# Design review: an antibody Fv against human C2 domain-containing protein 3 (C2CD3)

Target (residues unprefixed): SSGLLDVGLRYRRSPRTAEGVLAARTVSISVQIIRACGLQAAAKALAEREPALQFSATVGVNASVTTHLSFLPQGEQRRTHPVACSFCPEFSHHVEFTCNLVTQHCSGEACFLAELLEFAEVIFAVYHENTKSASDIISIESCKEYLLGVVKVPTKELLIKRSGITGWY

Starting Fv (chains H: and L:, each numbered sequentially): VH: QVQLVQPGAEVKKPGTSVKLSCKASGYTFTDYYMHWVRQAPGQGLEWIGEINPSGGYTNYNQKFQGRATLTVDKSTSTAYMELSSLRSEDTAVYYCARVPYGFYTFGAFDIWGQGTLLTVSS VL: DIVMTQSPDSLAMSLGERVTLNCKASQSVSSYVSWYQQKPGQSPKLLIYGASNRATGVPDRFSGSGSATDFTLTISSVQAEDVADYHCQQYNNWPRTFGQGTKLEIK

Structure prediction before any mutation:
């Protein structure tokens, strides 16, 4: 598929505590999910792949976007509300991930956040959420979400660009 | 059609190293994480580590830190796991398995290789 | 490390019976649990992900449920081809960890 996602990433240290002398020990990675476009091909592919869904690719998709920072636990994933019936949804959604400047790898070794960001990614997964069957208790498939596409944005440029990373991906 | 192909067996002596291969086909290699899992005879499954083929990021189970090295060759769509300082307790079937990017799937192993039986004995 | 404890260790069932396999996490793993079927001499095969979602090609008789720490895999009507070891796995945190497995046999 050839869809695009308009996103922004920013990195800043957390504000000082009330005491004013405590050095910041955490960083906020701010993620903006602004909009998507070009979802027509993904919708058509979904309709062909899932004929039992009885999905009409001509109406648009009920798009939502999940966001995950690749080194954080899965429970830290975030999701937008769905935007119904669109091939060019506007999300205008903002997510913050709070990360420690020094963290422990699962190996037990301490490492700096900068070392993780050198190789990390923000992962955006775009789903179609089937809301039509939410009123039909009999059909379990009607509560499913269907993957339309994945966008991966490397975080290494955050180490260099103070204004962050923005653009279409 | 999606496949992860591994050699069937390897025999090694204690104190040596082995480099196991996992050839991927039928999908875009850099769109999925690759994980390695082993299973000693009659025992459960044990996670060794993961690699993101796109950027080379690796993360290892503490038990294997310093002995296991995960690499990829993007041009051949092949993942490798090297295990050094082999001991008899490293005798096991070693699987590669891929992980899709998804809200509920990132960390679930959707396709597994058939496994390589590594035997470490004198 | 999050410990995944399966019960029972093994069981023998008659064809057509309902089977419930349990998996307990030592701390909350939200819904990030998968279940695998491993037949003798074969690699594991994904059955359930996200605690309750069937993987592609998995028969309807397999279902999963649970959240936080307590998870179950249910086979509604056991078939001869279901003889296997069943493993749960958590992927909320690193390292990824598996339960010790449950062996299912037919009487």
């Amino acid at each position: 598929s050839s869809g695009l996602l308009d996103v922004g990433l920013r990195y800043r240290r957390s504000p000082r505590t009330a005491e004013g002398v405590l050095a910041a020990r955490t960083v906020s990675i701010s993620v903006q999910i602004i909009r998507a476009c070009g979802l027509q091909a993904a919708a058509k592919a979904l309709a062909e792949r899932e004929p039992a869904l009885q999905f009409s690719a001509t109406v648009g998709v009920n798009a939502s976007v999940t966001t995950h920072l690749s080194f954080l636990p899965q429970g830290e994933q975030r999701r937008t509300h769905p935007v119904a019936c669109s091939f060019c949804p506007e999300f205008s959604h903002h997510v913050e991930f709070t990360c420690n400047l020094v963290t422990q790898h699962c190996s037990g070794e301490a490492c700096f956040l900068a070392e993780l960001l050198e190789f990390a990614e923000v992962i955006f997964a775009v789903y179609h959420e089937n809301t039509k069957s939410a009123s039909d208790i009999i059909s379990i498939e009607s509560c499913k979400e269907y993957l339309l596409g994945v966008v991966k944005v490397p975080t290494k440029e955050l180490l260099i660009k103070r204004s962050g990373i923005t653009g279409w991906y | 059609q999606v496949q992860l192909v591994q050699p069937g067996a390897e025999v090694k002596k204690p104190g040596t190293s082995v480099k196991l291969s996992c050839k991927a086909s039928g999908y875009t290699f850099t769109d999925y994480y690759m994980h390695w899992v082993r299973q000693a005879p009659g025992q459960g499954l044990e996670w060794i580590g993961e690699i993101n083929p796109s950027g080379g990021y690796t993360n290892y189970n503490q038990k294997f830190q310093g002995r296991a090295t995960l690499t990829v060759d993007k041009s051949t769509s092949t993942a490798y796991m090297e295990l050094s300082s082999l001991r008899s307790e490293d005798t096991a079937v070693y699987y590669c398995a891929r992980v899709p990017y998804g809200f509920y799937t990132f960390g679930a192993f959707d396709i597994w290789g058939q496994g390589t039986l590594l035997t470490v004995s004198s | 490390d999050i410990v995944m404890t399966q019960s029972p260790d093994s069981l023998a069932m008659s064809l057509g019976e309902r089977v419930t396999l349990n998996c307990k996490a030592s701390q909350s793993v939200s819904s990030y649990v998968s279940w695998y079927q491993q037949k003798p001499g074969q690699s594991p095969k994904l059955l359930i992900y996200g605690a309750s979602n069937r993987a592609t090609g998995v028969p309807d008789r397999f279902s999963g449920s649970g959240s936080a720490t307590d998870f179950t895999l249910t086979i509604s009507s056991v078939q001869a081809e279901d003889v296997a070891d069943y493993h749960c796995q958590q992927y909320n945190n690193w390292p990824r960890t598996f339960g010790q497995g449950t062996k299912l046999e037919i009487k």

All structures and binding effects described here are computed predictions, and none has been measured in a laboratory.

## Variant 1: H:F106W and L:R96Y

In the starting design, which serves as the current lead, H:Phe106 rests against His68 and Ile123. Its backbone hydrogen-bonds to Gln74, as does L:Arg96. Relative to this lead, H:F106W with L:R96Y makes the predicted interaction weaker.

H:Trp106 hydrogen-bonds to His68 but leaves Ile123, and L:Tyr96 has no steady partner. Either loss could be responsible.

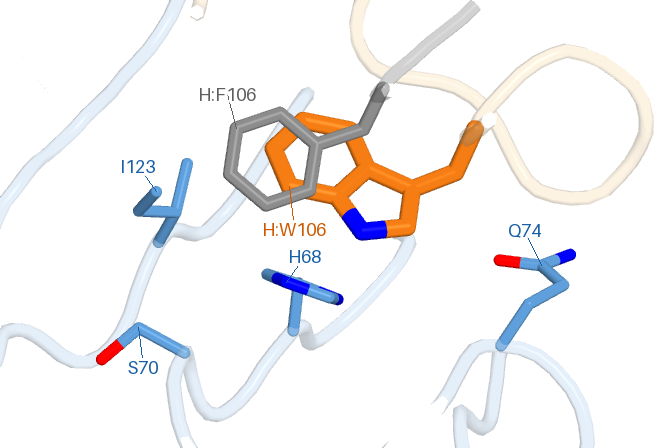
H:F106W near His68, Gln74 and Ile123, with the old side chain gray, the new one orange and target residues blue. These views use one predicted model apiece and draw its polar contacts as dashes; the text counts only contacts that most of the models share.

## Variant 2: H:E50Q and H:F103Y

H:Glu50 in CDR-H2 makes no lasting contact, while H:Phe103 in CDR-H3 lies against Thr66, Gln77 and Tyr127. Predicted affinity after these mutations stands about level with that of the current lead.

The pose shifts, and H:Tyr103 meets Arg79 and bonds through its backbone to Glu145. New CDR-H1 contacts may offset those lost by CDR-H2. The pair is not kept.

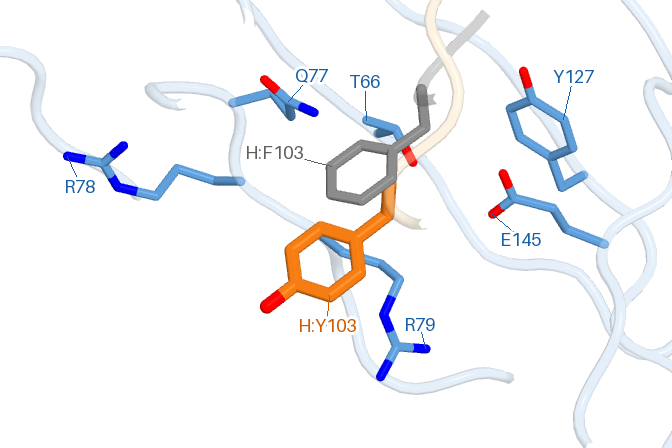
H:F103Y with Thr66, Gln77, Arg79, Tyr127 and Glu145.

## Variant 3: H:N59K

H:Asn59 in CDR-H2 sits against His105 and hydrogen-bonds to it. Once H:N59K is made, the modelled interaction is preserved much as in the current lead.

The longer lysine holds His105 and also reaches the Phe71 backbone. The added bond brings no evident benefit, and the lead is unchanged.

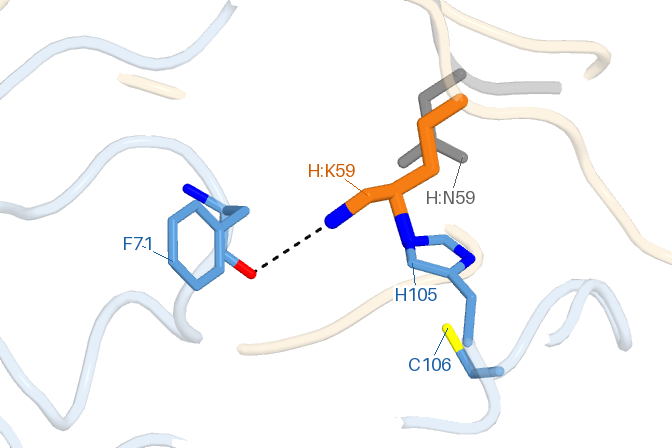
H:N59K beside Phe71, His105 and Cys106.

## Variant 4: H:S54R, H:Q65K and L:R96Y

H:Ser54 in CDR-H2 grazes Glu121 and Lys152, framework H:Gln65 contacts Ser107, and L:Arg96 bonds to Gln74. Relative to the current lead, these mutations weaken predicted binding.

H:Arg54 forms a salt bridge with Glu121 but brings its positive charge close to Lys152, which may cancel the benefit. The light chain also loses hydrogen bonds to Gln74, another plausible cost.

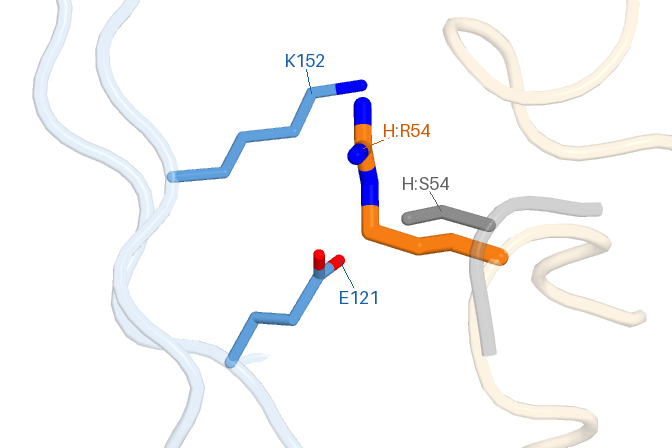
H:S54R beside Glu121 and Lys152.

## Variant 5: H:F103M, H:T105L and L:R96Y

H:Phe103 contacts Thr66, Gln77 and Tyr127, nearby H:Thr105 has no stable partner, and L:Arg96 bonds to Gln74. Computed affinity after these mutations stands below that of the current lead.

Flexible H:Met103 keeps Thr66 and Gln77 and reaches Arg78 and Arg79, but gives up Tyr127. H:Leu105 stays unengaged, and L:Tyr96 only brushes Gln74. The lost aromatic packing or the lost arginine bond may explain the decline.

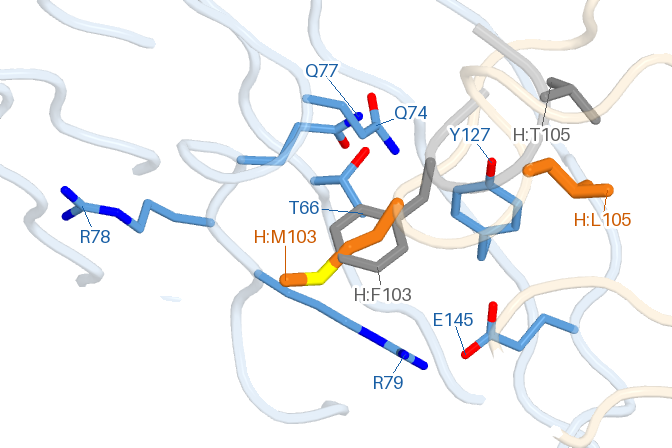
H:F103M and H:T105L with Thr66, Gln77, Arg79 and Tyr127.

## Variant 6: H:F103Y and L:N92Y

H:Phe103 occupies its site by Tyr127, while L:Asn92 in CDR-L3 hydrogen-bonds to the backbone of Gln74 and Gly75. Once both become tyrosine, the predicted interaction is strengthened, and this variant becomes the current lead.

H:Tyr103 retains the phenylalanine's contacts and adds Arg79. L:Tyr92 keeps the backbone bond to Gln74 and lies against Gly75, where the absence of a side chain probably leaves room for a ring. H:F103Y gives no gain alongside H:E50Q, so its share of the credit is uncertain.

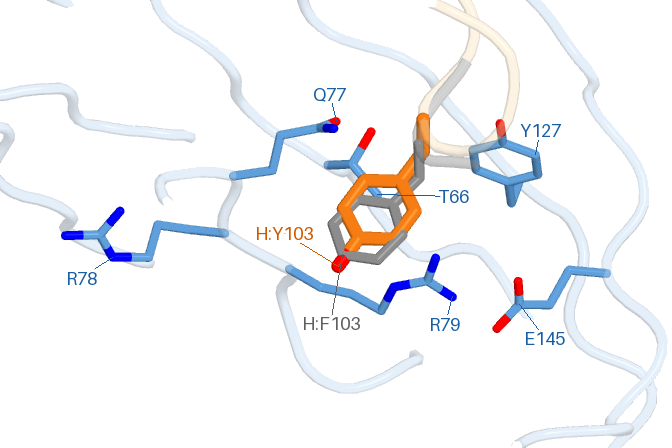
H:F103Y among Thr66, Gln77, Arg79 and Tyr127.

## Variant 7: H:Y103F, L:Y92N and L:R96Y

This variant reverts the tyrosines that contact Arg79 and Gly75 and replaces L:Arg96, now only lightly touching Gln74. Relative to the current lead, it makes the modelled interaction far weaker.

Packing against Tyr127 and Gly75 is lost at the reverted positions, L:Tyr96 finds no partner, and L:Tyr32 loses its bond to Gln74. The reversions and L:R96Y may all contribute.

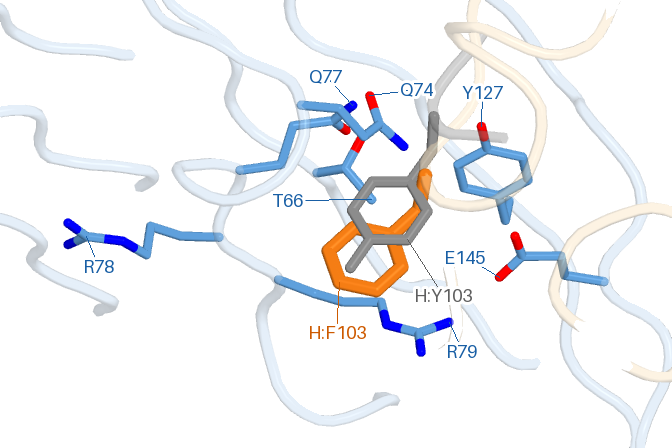
H:Y103F with Gln74, Gln77, Arg79 and Tyr127.

## Variant 8: H:S54N, H:Y103Q and L:N93M

H:Ser54 skims Glu121, H:Tyr103 contacts Thr66, Gln77, Arg79 and Tyr127, and L:Asn93 rests on Pro73. Predicted affinity after these mutations stands far below that of the current lead.

No reliable pose emerges, so contacts cannot explain the result. Removing the well-packed ring at H:103 is one plausible cause.

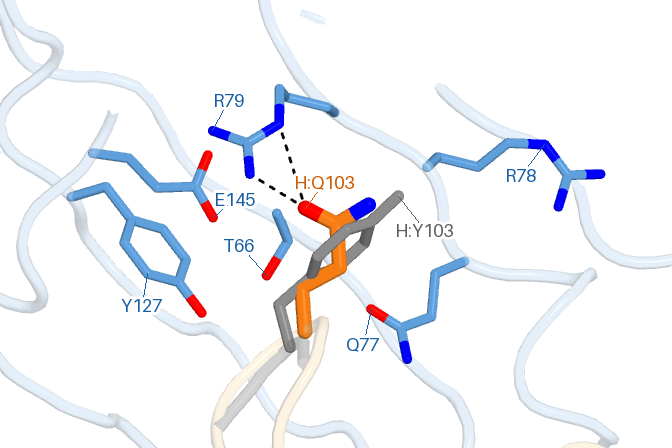
H:Y103Q with Thr66, Gln77, Arg79 and Tyr127.

## Variant 9: H:E50Q, H:Q65K, H:T105L and L:Y92N

H:Glu50 and H:Thr105 lack steady contacts, H:Gln65 grazes Ser107, and L:Tyr92 covers Gly75. Once these mutations are made, the computed interaction is slightly strengthened, and all four pass into the current lead.

L:Asn92 bonds to the backbone of Gln74 and Gly75, while the new heavy-chain residues stay unengaged. The pose shifts, with H:Tyr33 taking over Glu121 and Ile123 from H:Tyr101, so the small gain may be indirect.

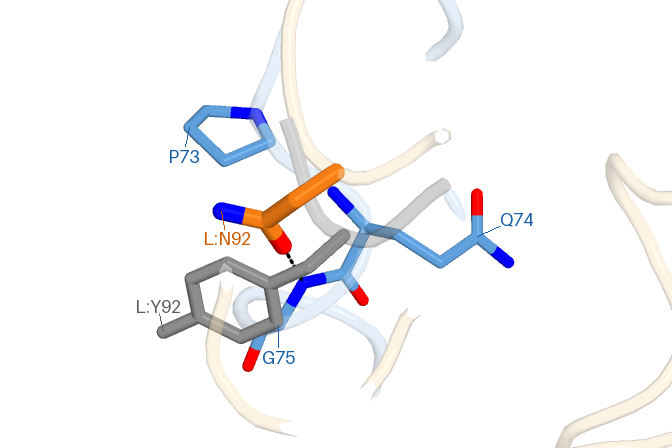
L:Y92N beside Pro73, Gln74 and Gly75.

## Variant 10: L:R54H

L:Arg54 in CDR-L2 makes marginal contact with Glu141. Relative to the current lead, L:R54H makes predicted binding neither clearly stronger nor weaker.

The histidine has no steady contact, suggesting that this peripheral charge contributes little. The mutation is not kept.

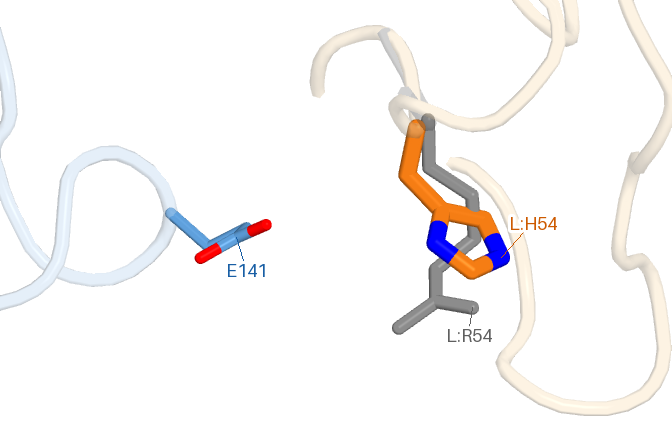
L:R54H with Glu141.

## Variant 11: H:Q50Y and L:R96Y

H:Gln50 has no regular target partner, and L:Arg96 brushes Gln74. Modelled affinity after both become tyrosine stands far below that of the current lead.

H:Tyr50 bonds to the Ser70 backbone, but L:Tyr96 is unengaged, and the shifted pose costs H:Tyr33 its contacts with Glu121 and Lys152. The added rings may disturb how the loops sit.

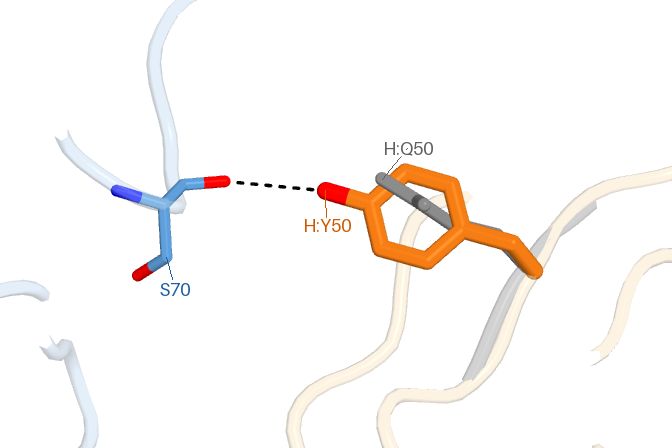
H:Q50Y near Ser70, with the old binder laid onto the new pose.

## Variant 12: L:W94Y and L:R96W

In CDR-L3, L:Trp94 lies against Phe71 and Cys106 and bonds to the Ser70 backbone, while L:Arg96 skims Gln74. Once both mutations are made, the predicted interaction is severely undermined.

The pose shifts. L:Tyr94 contacts Pro73 and Cys106 but loses Ser70 and Phe71, and L:Trp96 presses against Gln74. The smaller ring at L:94 may cover this hydrophobic loop less well, though losing the arginine could matter as much.

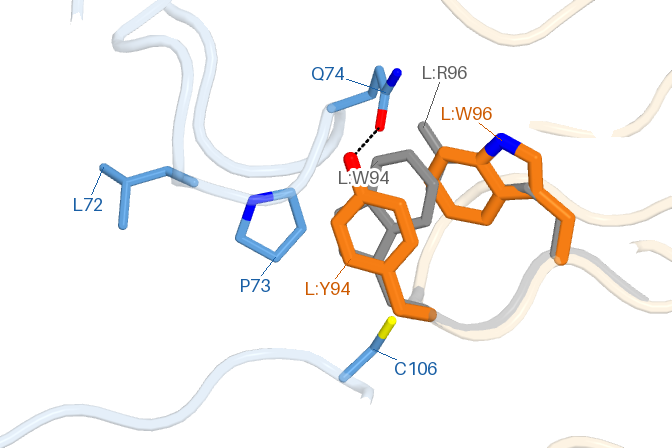
L:W94Y and L:R96W near Pro73, Gln74 and Cys106, with the old binder laid onto the new pose.

## Variant 13: H:Y57W, H:Y101W and L:R96Y

H:Tyr57 in CDR-H2 contacts Phe119, Ala120 and Glu121, H:Tyr101 in CDR-H3 covers Leu147 and Val150, and L:Arg96 grazes Gln74. Relative to the current lead, these mutations make the computed interaction far weaker.

In a shifted pose, H:Trp57 moves to Ser70 and Phe71, and H:Trp101 adds Ile123. CDR-H1 loses bonds to Glu121 and Lys152, but the contacts do not single out a cause.

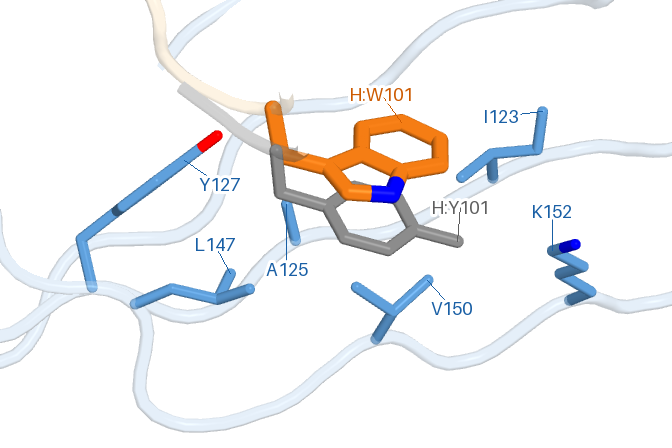
H:Y101W with Ile123, Leu147, Val150 and Lys152.

## Variant 14: H:N59K, H:Y104R and L:N92Y

H:Asn59 rests on Cys106, H:Tyr104 in CDR-H3 has no steady partner, and L:Asn92 bonds to Gln74 and Gly75. Predicted affinity after these mutations stands slightly above that of the current lead, and all three are kept.

H:Arg104 forms a salt bridge with Glu129 and a backbone bond to Glu145, L:Tyr92 covers Gly75, and H:Lys59 scarcely reaches Cys106. Charge pairing plausibly helps, though it is not tested alone. The pose shifts and sheds the same CDR-H1 contacts as in variants 11 to 13, so their loss alone is unlikely to explain those declines.

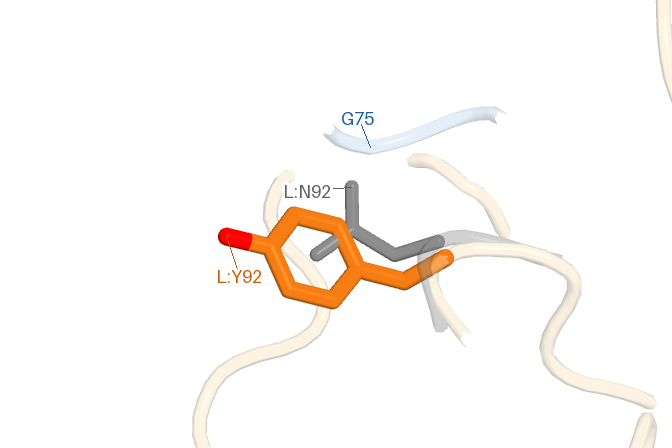
L:N92Y beside Gly75, with the old binder laid onto the new pose.

## The resulting design and what the target favors

Variant 14 is the best design overall, carrying H:E50Q, H:N59K, H:Q65K, H:F103Y, H:Y104R, H:T105L and L:N92Y. Its predicted binding is far better than that of the starting design, with moderate confidence in the modelled interface.

Final Fv: VH: QVQLVQPGAEVKKPGTSVKLSCKASGYTFTDYYMHWVRQAPGQGLEWIGQINPSGGYTKYNQKFKGRATLTVDKSTSTAYMELSSLRSEDTAVYYCARVPYGYRLFGAFDIWGQGTLLTVSS VL: DIVMTQSPDSLAMSLGERVTLNCKASQSVSSYVSWYQQKPGQSPKLLIYGASNRATGVPDRFSGSGSATDFTLTISSVQAEDVADYHCQQYYNWPRTFGQGTKLEIK

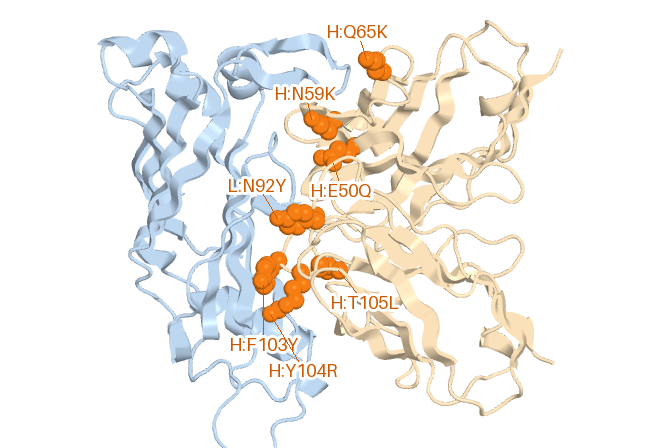
The final complex, with the target pale blue, the binder pale orange and side chains that differ from the start as orange spheres.

The predictions favor an aromatic CDR-H3 across the target's strands: H:Tyr101 on Ile123, Val150 and Lys152, H:Tyr103 among Thr66, Tyr127 and the loop residue Arg79, and H:Phe106 on His68. They tentatively favor a positive charge at H:104, facing Glu129. Small polar residues at H:52 and H:54 appear to suit the oppositely charged Glu121 and Lys152.

Along the target loop from Phe71 to Gly75, the predictions favor L:Trp94 and L:Arg96, and accept either tyrosine or asparagine at L:92. The clearest thing to avoid is an aromatic at L:96: every variant carrying one fares worse, although always alongside other mutations. On thinner evidence, also from combined mutations, the predictions disfavor nonaromatic residues at H:103, arginine at H:54, tyrosine at H:50, and tryptophan at H:57, H:101 or H:106.